# A helical minibinder against the 3-keto-5-aminohexanoate cleavage enzyme

A loop tyrosine, next in sequence to an arginine, marked one side of this site on the 3-keto-5-aminohexanoate cleavage enzyme. Neighboring loops offered an isoleucine, a histidine and more tyrosines to a binder of 69 residues. All structures and binding effects described here were computed, and only experiments could confirm them.

Target sequence: MTAPKPDAARHERQAPLAGERQPTATPASTSAWSGNPLIVTVAPNGAYKQPRDHAALPITADALAATARACLDAGAAMLHMHIRDAQGRHSLDLQGYRAAIHRVRQAVGQALVLQITSEAAGIYRAAAQIALVEALRPEAVSVGLREFDQPEIGEAGLQRFFTGLARQRTLTQIILYDLADLRRWQDLRARAVVPQAPWSLLFVLGRYSAGQTSSPRDLLPFVTAHEGPEPWAVCAFGATENSCIAAAAALGGHARVGFENNLLCKDGSIAPDNAALVRQAVQVAQALGRPLATADDIRQWR

Starting binder: MSEEYSFFFQSAFDELARYYENGMGLEEILERFSRRVRFFMDWLGDGVDEEELERHERRFMERFRRFVQ

Predicted starting complex, target first:
């Protein structure tokens, strides 16, 4: 799942007589990451945490905009955003999303891809999730496969929904919590219930483990079973977030970090803000020699 | 019973059953159940029907006890 990107490759026709069968690549043209820069997504708030959990948790649209600016400056290319209502409660309100997206765009322009959540949180049924996404027509959306794959929707309803996303060219990331979710996705794709389009995946580590903690080893079942063409990212609950996204990055995947899943830096200290976690992911890319993706790189995947 | 209560508690059951299957202990599961119920109460706001909530909590506990046996 890599698209090569030429660097300053130079094929000086040195010694073509004997070694002609094997072209000489320059070091830049042989980069393992050619055409596959690391996408760093920040997920700064989620549905459940409150300011008492962390004072820098962005609840309001203004706070989210300021957080988006800081994370962009730290190296993020995508924002995974939840909105909250006036009482700080998880919301899928259409006008709330329109207002929050407008505020974030004022702060970052087009320099971030803005991905909305559609998370049910046990309060929104699949029909309401679909209705929001179709009415909002967002640039990007995350879709929890198990939340949408409901009898009230049915496979015909799923097909209509995903076909609409593909036609609109909405950047769509499918959230998968375990191997069963991945196998369900593969089945829906194999039977063309979900049509061909540039889908991407998110493997969520540690959501259901004791203490809501994760291990880089939790990634292995996903990567071993994932045979499709979809690019994939990892997010990971708990203090091992940096280790988990480092494993993902080394394997050619992408990273999502942020207060939705983890409040701790790699050294165990409380992160002062979401940008600190973004900077940790950037350091992983630097250690691997893997360039960072921009928002425009992500949009070209459509 | 209200459909929104049934939906919430079914969603909670599915989530907590998965915690159990992944090895989370019952004490932690019960604490997480309490937090999920508080989340739902906060979301309902002034619309909380405490009698219906208690019925659903009782049914949840009975169902979950059977599940873990």
């Amino acid at each position: 799942m890599t698209a090569p990107k030429p660097d300053a490759a130079r094929h000086e026709r040195q010694a073509p007589l004997a070694g002609e069968r094997q072209p000489t690549a320059t070091p830049a043209s042989t980069s393992a990451w050619s055409g596959n820069p690391l996408i760093v997504t920040v997920a700064p708030n989620g549905a459940y945490k409150q300011p008492r959990d962390h004072a820098a948790l962005p609840i309001t649209a203004d706070a989210l905009a300021a957080t988006a600016r800081a994370c962009l400056d730290a190296g993020a290319a995508m924002l995974h955003m939840h909105i909250r209502d006036a009482q700080g409660r998880h919301s899928l309100d259409l006008q709330g999303y329109r207002a929050a997206i407008h505020r974030v765009r004022q702060a970052v322009g087009q320099a971030l891809v803005l991905q909305i959540t559609s998370e049910a949180a046990g309060i929104y049924r699949a029909a309401a999730q679909i209705a929001l996404v179709e009415a909002l027509r967002p640039e990007a959306v995350s879709v929890g496969l198990r939340e949408f794959d409901q009898p009230e929707i049915g496979e015909a309803g799923l097909q209509r929904f995903f076909t609409g996303l593909a036609r609109q060219r909405t950047l769509t990331q499918i959230i998968l919590y375990d191997l069963a979710d991945l196998r369900r996705w593969q089945d829906l794709r194999a039977r063309a219930v979900v049509p061909q389009a540039p889908w991407s995946l998110l493997f969520v580590l540690g959501r259901y483990s004791a203490g809501q903690t994760s291990s880089p080893r939790d990634l292995l079942p996903f990567v071993t079973a994932h045979e499709g063409p979809e690019p994939w990212a990892v997010c990971a609950f708990g203090a091992t977030e940096n280790s988990c996204i480092a494993a993902a990055a080394a394997l050619g995947g992408h990273a999502r970090v942020g207060f939705e899943n983890n409040l701790l830096c790699k050294d165990g200290s409380i992160a002062p803000d979401n940008a600190a976690l973004v900077r940790q992911a950037v350091q992983v890319a630097q250690a691997l020699g893997r360039p960072l993706a921009t928002a425009d790189d992500i949009r070209q995947w459509r | 019973m209200s459909e929104e209560y049934s939906f919430f508690f079914q969603s909670a059951f599915d989530e907590l059953a998965r915690y159990y299957e992944n090895g989370m202990g019952l004490e932690e599961i019960l604490e997480r159940f309490s937090r999920r119920v508080r989340f739902f109460m906060d979301w309902l706001g002034d619309g909380v029907d405490e009698e219906e909530l208690e019925r659903h909590e009782r049914r949840f506990m009975e169902r979950f006890r059977r599940f873990v046996q």

Each round mutated the incumbent, the best design up to that point. Below, residues numbered up to 45 belong to the binder, and higher numbers to the target.

## The first helix beside Arg207 and Tyr208

Round one put tryptophan in place of Glu15, which had formed a salt bridge with the target's Arg207 and rested against Tyr208. For this mutation, the model expected binding to fall. The indole lay against Arg146, Tyr177, Arg207 and Tyr208, but the charge pair was gone, as were hydrogen bonds from the binder's Glu3 and Arg36. Broader packing apparently did not repay the loss of an acid among arginines.

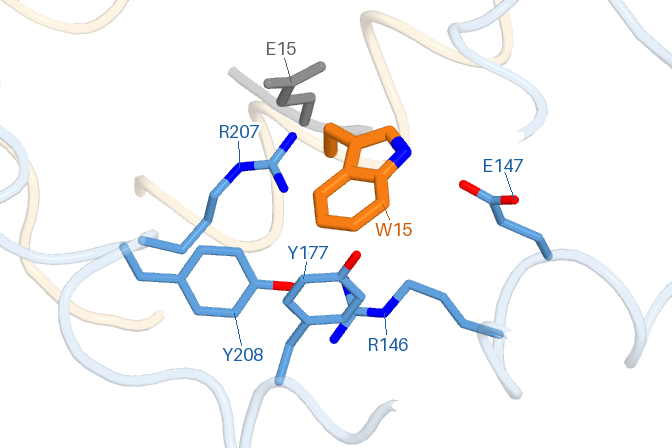
Tryptophan in place of Glu15 near Arg146, Tyr177, Arg207 and Tyr208, with the old side chain gray, the new one orange and target residues blue. In every panel, a dashed line is a polar contact in that particular model; the text follows the consensus of the predictions, so the two can differ.

Round two tried histidine in place of the same Glu15. Computationally, this binder compared very unfavorably with the incumbent. Histidine kept the packing on Tyr208 and hydrogen-bonded to it. Being mostly neutral, it probably complemented this basic patch less well than glutamate.

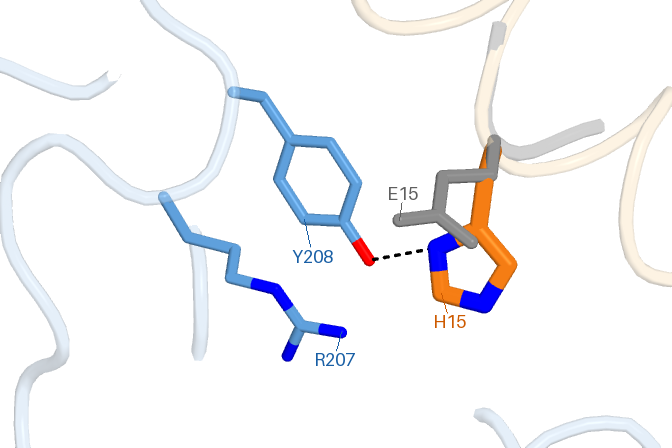
Histidine in place of Glu15, with the target's Arg207 and Tyr208.

## The second helix along the target's loops

Round three placed leucine at Phe39, whose ring had nestled among the target's Tyr48, His90, Ala121 and Ile123. What the variant did to predicted binding was reduce it sharply. The model could not dock it with confidence, which suggested that a smaller, branched side chain could not bridge these loops as the flat ring had.

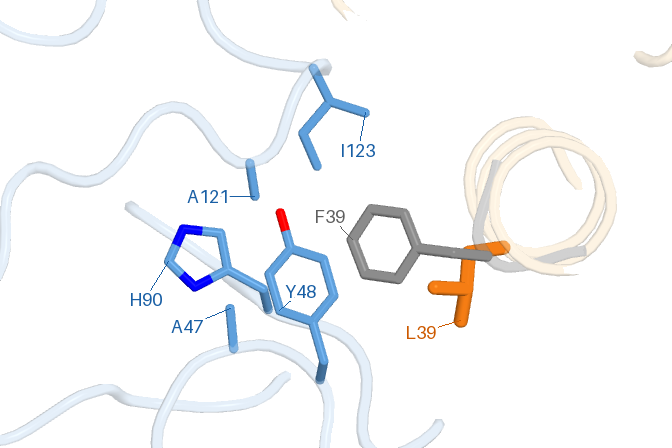
Leucine in place of Phe39, with the target's Tyr48, His90, Ala121 and Ile123.

Round four introduced isoleucine in place of Arg32, which had leaned on the target's Gln212. My read of the prediction was probably no real difference in affinity. Isoleucine made no lasting contact, and the binder's Arg36 lost its hydrogen bonds to Tyr48 and the Ala121 backbone. Neither those bonds nor Arg32 seemed to contribute much, and the incumbent stayed.

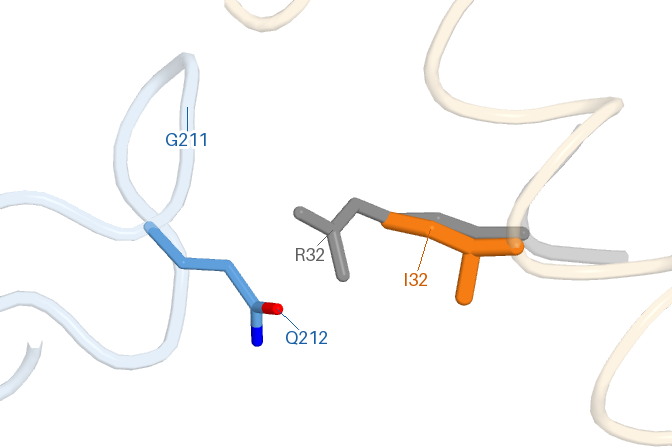
Isoleucine in place of Arg32, beside the target's Gly211 and Gln212.

## The middle of the first helix

Round five combined methionine in place of Ser11, which had grazed the target's Gly122, with valine in place of Glu15, the partner of Arg207 and Tyr208. The model expected binding to fall steeply. No reliable bound arrangement emerged. Removing the acid again was a plausible cause, but the methionine's share could not be separated.

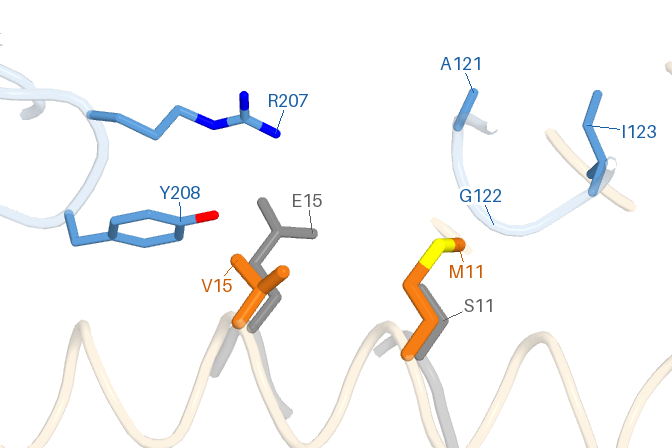
Methionine in place of Ser11 and valine in place of Glu15, overlaid on the earlier design's pose near the target's Gly122, Arg207 and Tyr208.

## The edge at Arg89

Round six set lysine in place of Gly45, a loop residue just within reach of the target's Arg89. Computationally, this binder bound less well than the incumbent. Lysine only brushed Gln87 and Arg89. It may have brought unwelcome positive charge toward the arginine, or the loop may have needed glycine's flexibility.

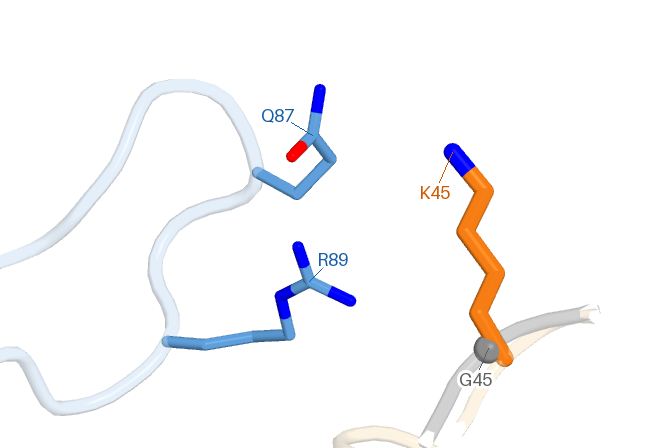
Lysine in place of Gly45, near the target's Gln87 and Arg89.

Round seven used serine in place of Asp42, whose backbone had hydrogen-bonded to Arg89. The variant's predicted effect on binding was a large reduction. The backbone bond survived, and although Arg36 lost its hydrogen bonds, that had been harmless in round four. The contacts left the drop unexplained; weaker long-range attraction to Arg89 was one possibility.

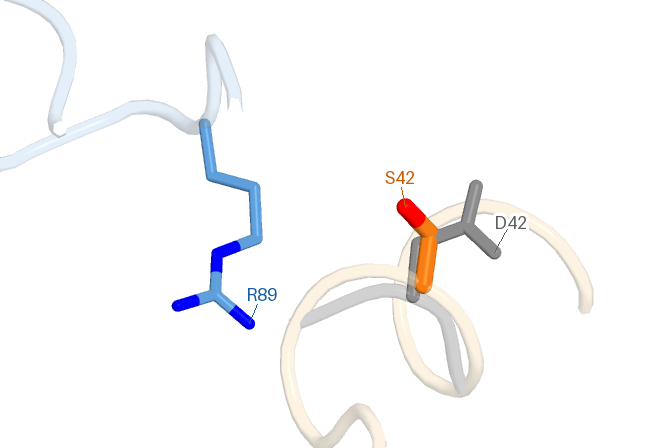
Serine in place of Asp42, beside the target's Arg89.

## The aromatic cluster around Gly122 and Ile123

Round eight paired leucine in place of Phe7, which had covered the target's loop from Gly122 to Arg125, with methionine in place of Phe39, the ring between Tyr48 and Ile123. I read the prediction as a probable heavy loss in affinity. The model found no convincing placement for the binder. Losing the ring at 39 might have sufficed, so this round could not establish the value of Phe7.

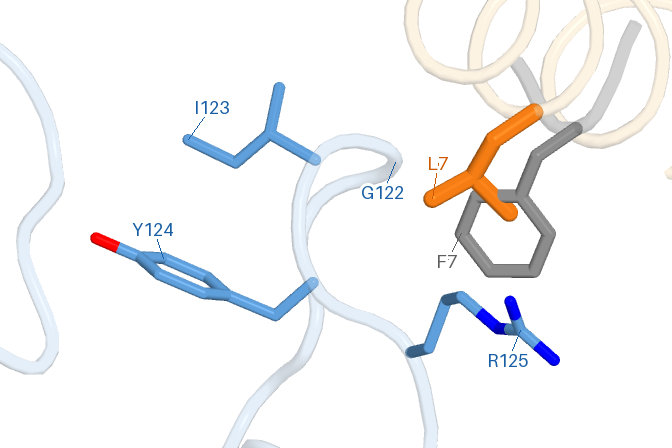
Leucine in place of Phe7, with the target's Gly122, Ile123, Tyr124 and Arg125.

Round nine brought methionine in place of Arg32, the neighbor of the target's Gln212, and glutamate in place of Phe39 at the Tyr48 pocket. For this pair, the model expected binding to drop sharply. Again the complex was too uncertain to yield contacts. Since position 32 had tolerated isoleucine, the likelier cause was a charge where a nonpolar ring had been.

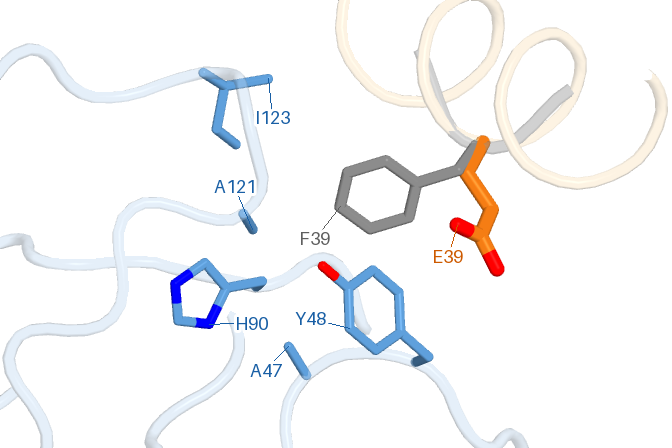
Glutamate in place of Phe39, laid onto the earlier design's pose among the target's Tyr48, His90, Ala121 and Ile123.

Round ten tested leucine in place of Phe8, which had rested on the target's Gly122. Computationally, the binder compared unfavorably with the incumbent. Leucine shifted to Ile123 and Ser11 engaged Gly122, while Phe7 left that glycine and Glu3 and Trp43 lost backbone hydrogen bonds. A flat ring probably suited the bare backbone of glycine better and helped to seat its neighbors.

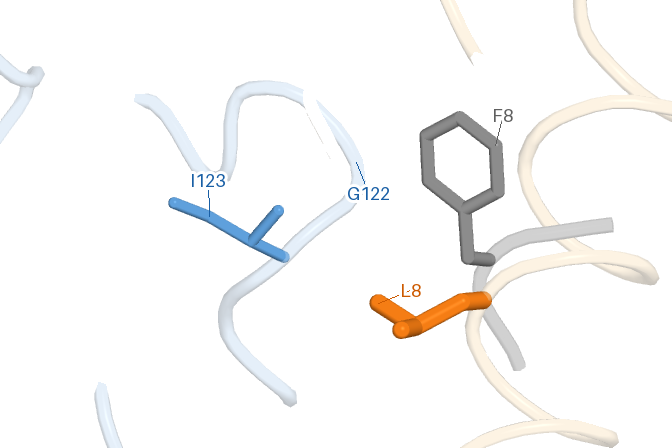
Leucine in place of Phe8, near the target's Gly122 and Ile123.

## The flanks of the two helices

Round eleven joined glutamine in place of Glu4, which had no steady partner, to phenylalanine in place of Arg32, which lay against the target's Gln212. What this variant did to predicted binding was improve it, and it became the incumbent. Gln4 hydrogen-bonded to the Ile123 backbone, Phe32 kept the contact with Gln212, and Trp43 settled against Arg89, while Arg36 gave up its hydrogen bonds. An amide can donate to a backbone carbonyl where a carboxylate cannot, and a ring offers broad packing, but neither mutation was tested alone.

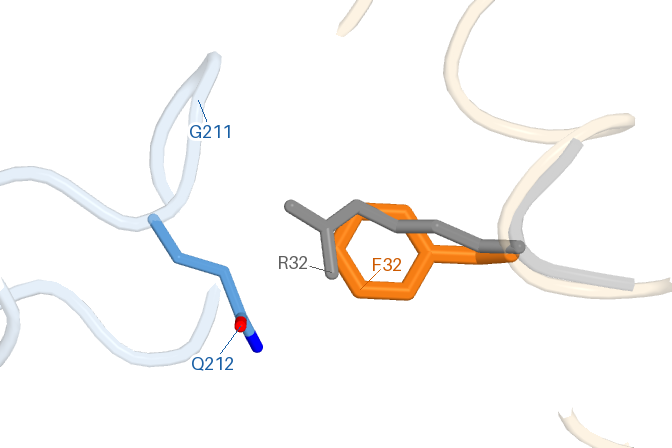
Phenylalanine in place of Arg32, beside the target's Gly211 and Gln212.

With Gln4 and Phe32 carried forward, round twelve put arginine in place of Ser11, at the fringe of the target's Gly122. My read of the computation was a probable loss in affinity. Arginine still only skimmed Gly122; elsewhere, Asp42 made a backbone bond to Arg89 and Glu28 slipped off Ala210. A long cation with no partner may have been a liability on this arginine-rich surface.

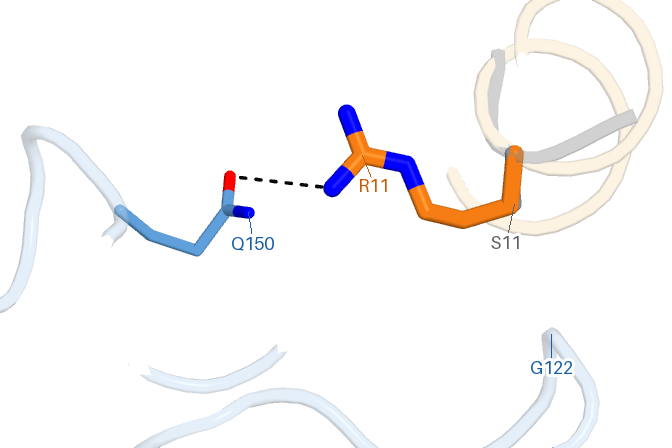
Arginine in place of Ser11, with the target's Gly122 and Gln150.

Round thirteen combined tyrosine in place of Phe7, on the target's Gly122 to Arg125 loop, with methionine in place of Arg36, which touched Tyr48 and lay close to the like-charged Arg207. The model expected binding to fall a long way. Tyr7 preserved the packing and added a hydrogen bond to the Tyr124 backbone, but Met36 had no stable contact, Gln4 lost its bond and Glu28 left Ala210. Any relief of repulsion was apparently outweighed, though either mutation could have been responsible.

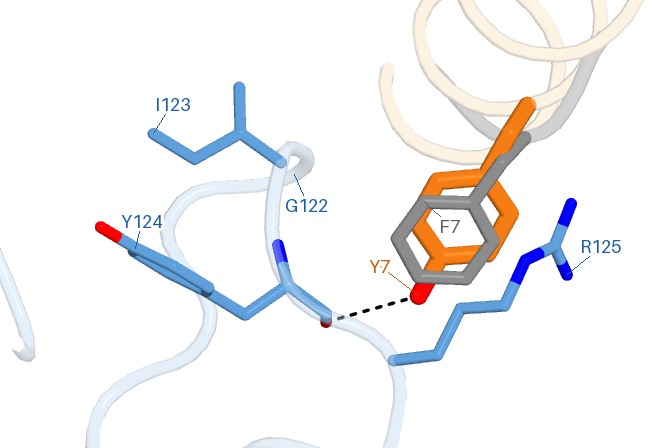
Tyrosine in place of Phe7, with the target's Gly122, Ile123, Tyr124 and Arg125.

## The loop from Tyr208 to Gln212

Round fourteen placed alanine at Tyr19, which had packed against the target's Tyr208 and hydrogen-bonded to Gln212. Computationally, this binder compared favorably with the incumbent and replaced it. Ala19 still touched Tyr208, and Phe32 moved from Gln212 onto that ring. Glu15 exchanged its Arg207 salt bridge for a hydrogen bond to Tyr208, and Arg18 paired with Asp178. Trimming the side chain seemed to let the helices close around the target's tyrosine. The salt bridge of Glu15 was evidently not essential in this setting.

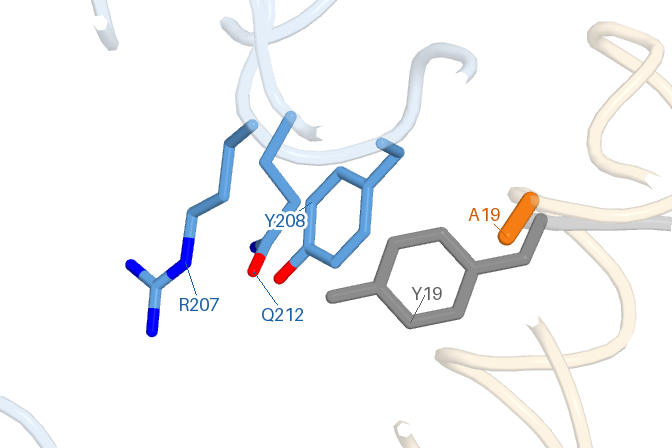
Alanine in place of Tyr19, near the target's Arg207, Tyr208 and Gln212.

Round fifteen added two mutations to the Ala19 design: proline in place of Glu28, which had touched the target's Ala210 and bonded to the Gly211 backbone, and leucine in place of Phe39, in the pocket beside Tyr48. Their joint effect on predicted binding was a severe reduction. Pro28 kept only Ala210, Leu39 reached only Tyr48, and Phe40 lost Ile123, while Asn22 and Met24 found new partners. The underfilled pocket echoed round three, although proline may also have disturbed the helix.

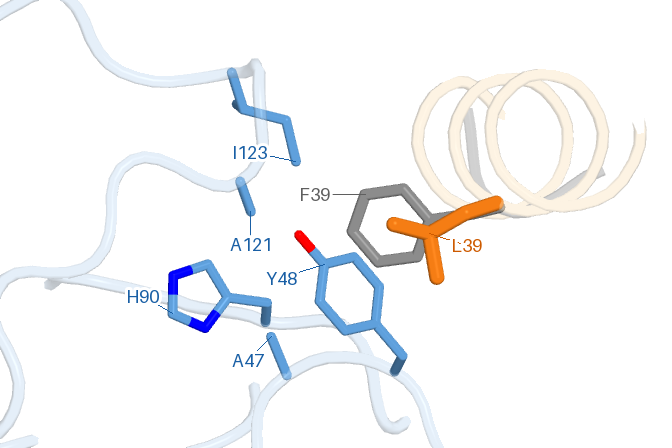
Leucine in place of Phe39, among the target's Ala47, Tyr48, His90, Ala121 and Ile123.

## What the site favored

The best design came from round fourteen and carried Gln4, Ala19 and Phe32. It was predicted to bind far better than the starting binder, with a confidently modelled interface.

Best binder: MSEQYSFFFQSAFDELARAYENGMGLEEILEFFSRRVRFFMDWLGDGVDEEELERHERRFMERFRRFVQ

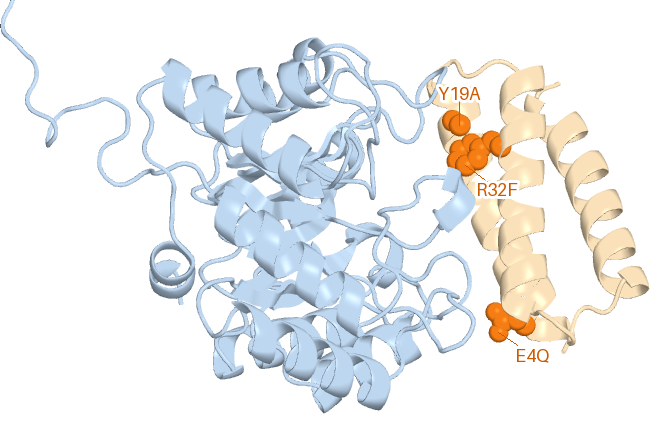
The whole complex, with the target pale blue, the binder pale orange and side chains that differ from the start shown as orange spheres.

The predictions favored an aromatic cluster around the target's Gly122 and Ile123, built from the binder's Phe7, Phe8, Phe39 and Trp43 with support from Phe40. The evidence was strongest for Phe39, where every design lacking the ring fared far worse. Around the target's Tyr208, they favored a small residue at 19, with phenylalanine at 32 and glutamate at 15 against the ring. Glutamine at 4 supplied a backbone hydrogen bond, though its benefit was seen only together with Phe32.

The predictions also favored keeping Asp42 and Gly45 near the target's Arg89 and a small residue at 11. They argued against aliphatic replacements at 8 and 39, against removing the acids at 15 and 42, and against adding unpaired positive charge at 11 or 45.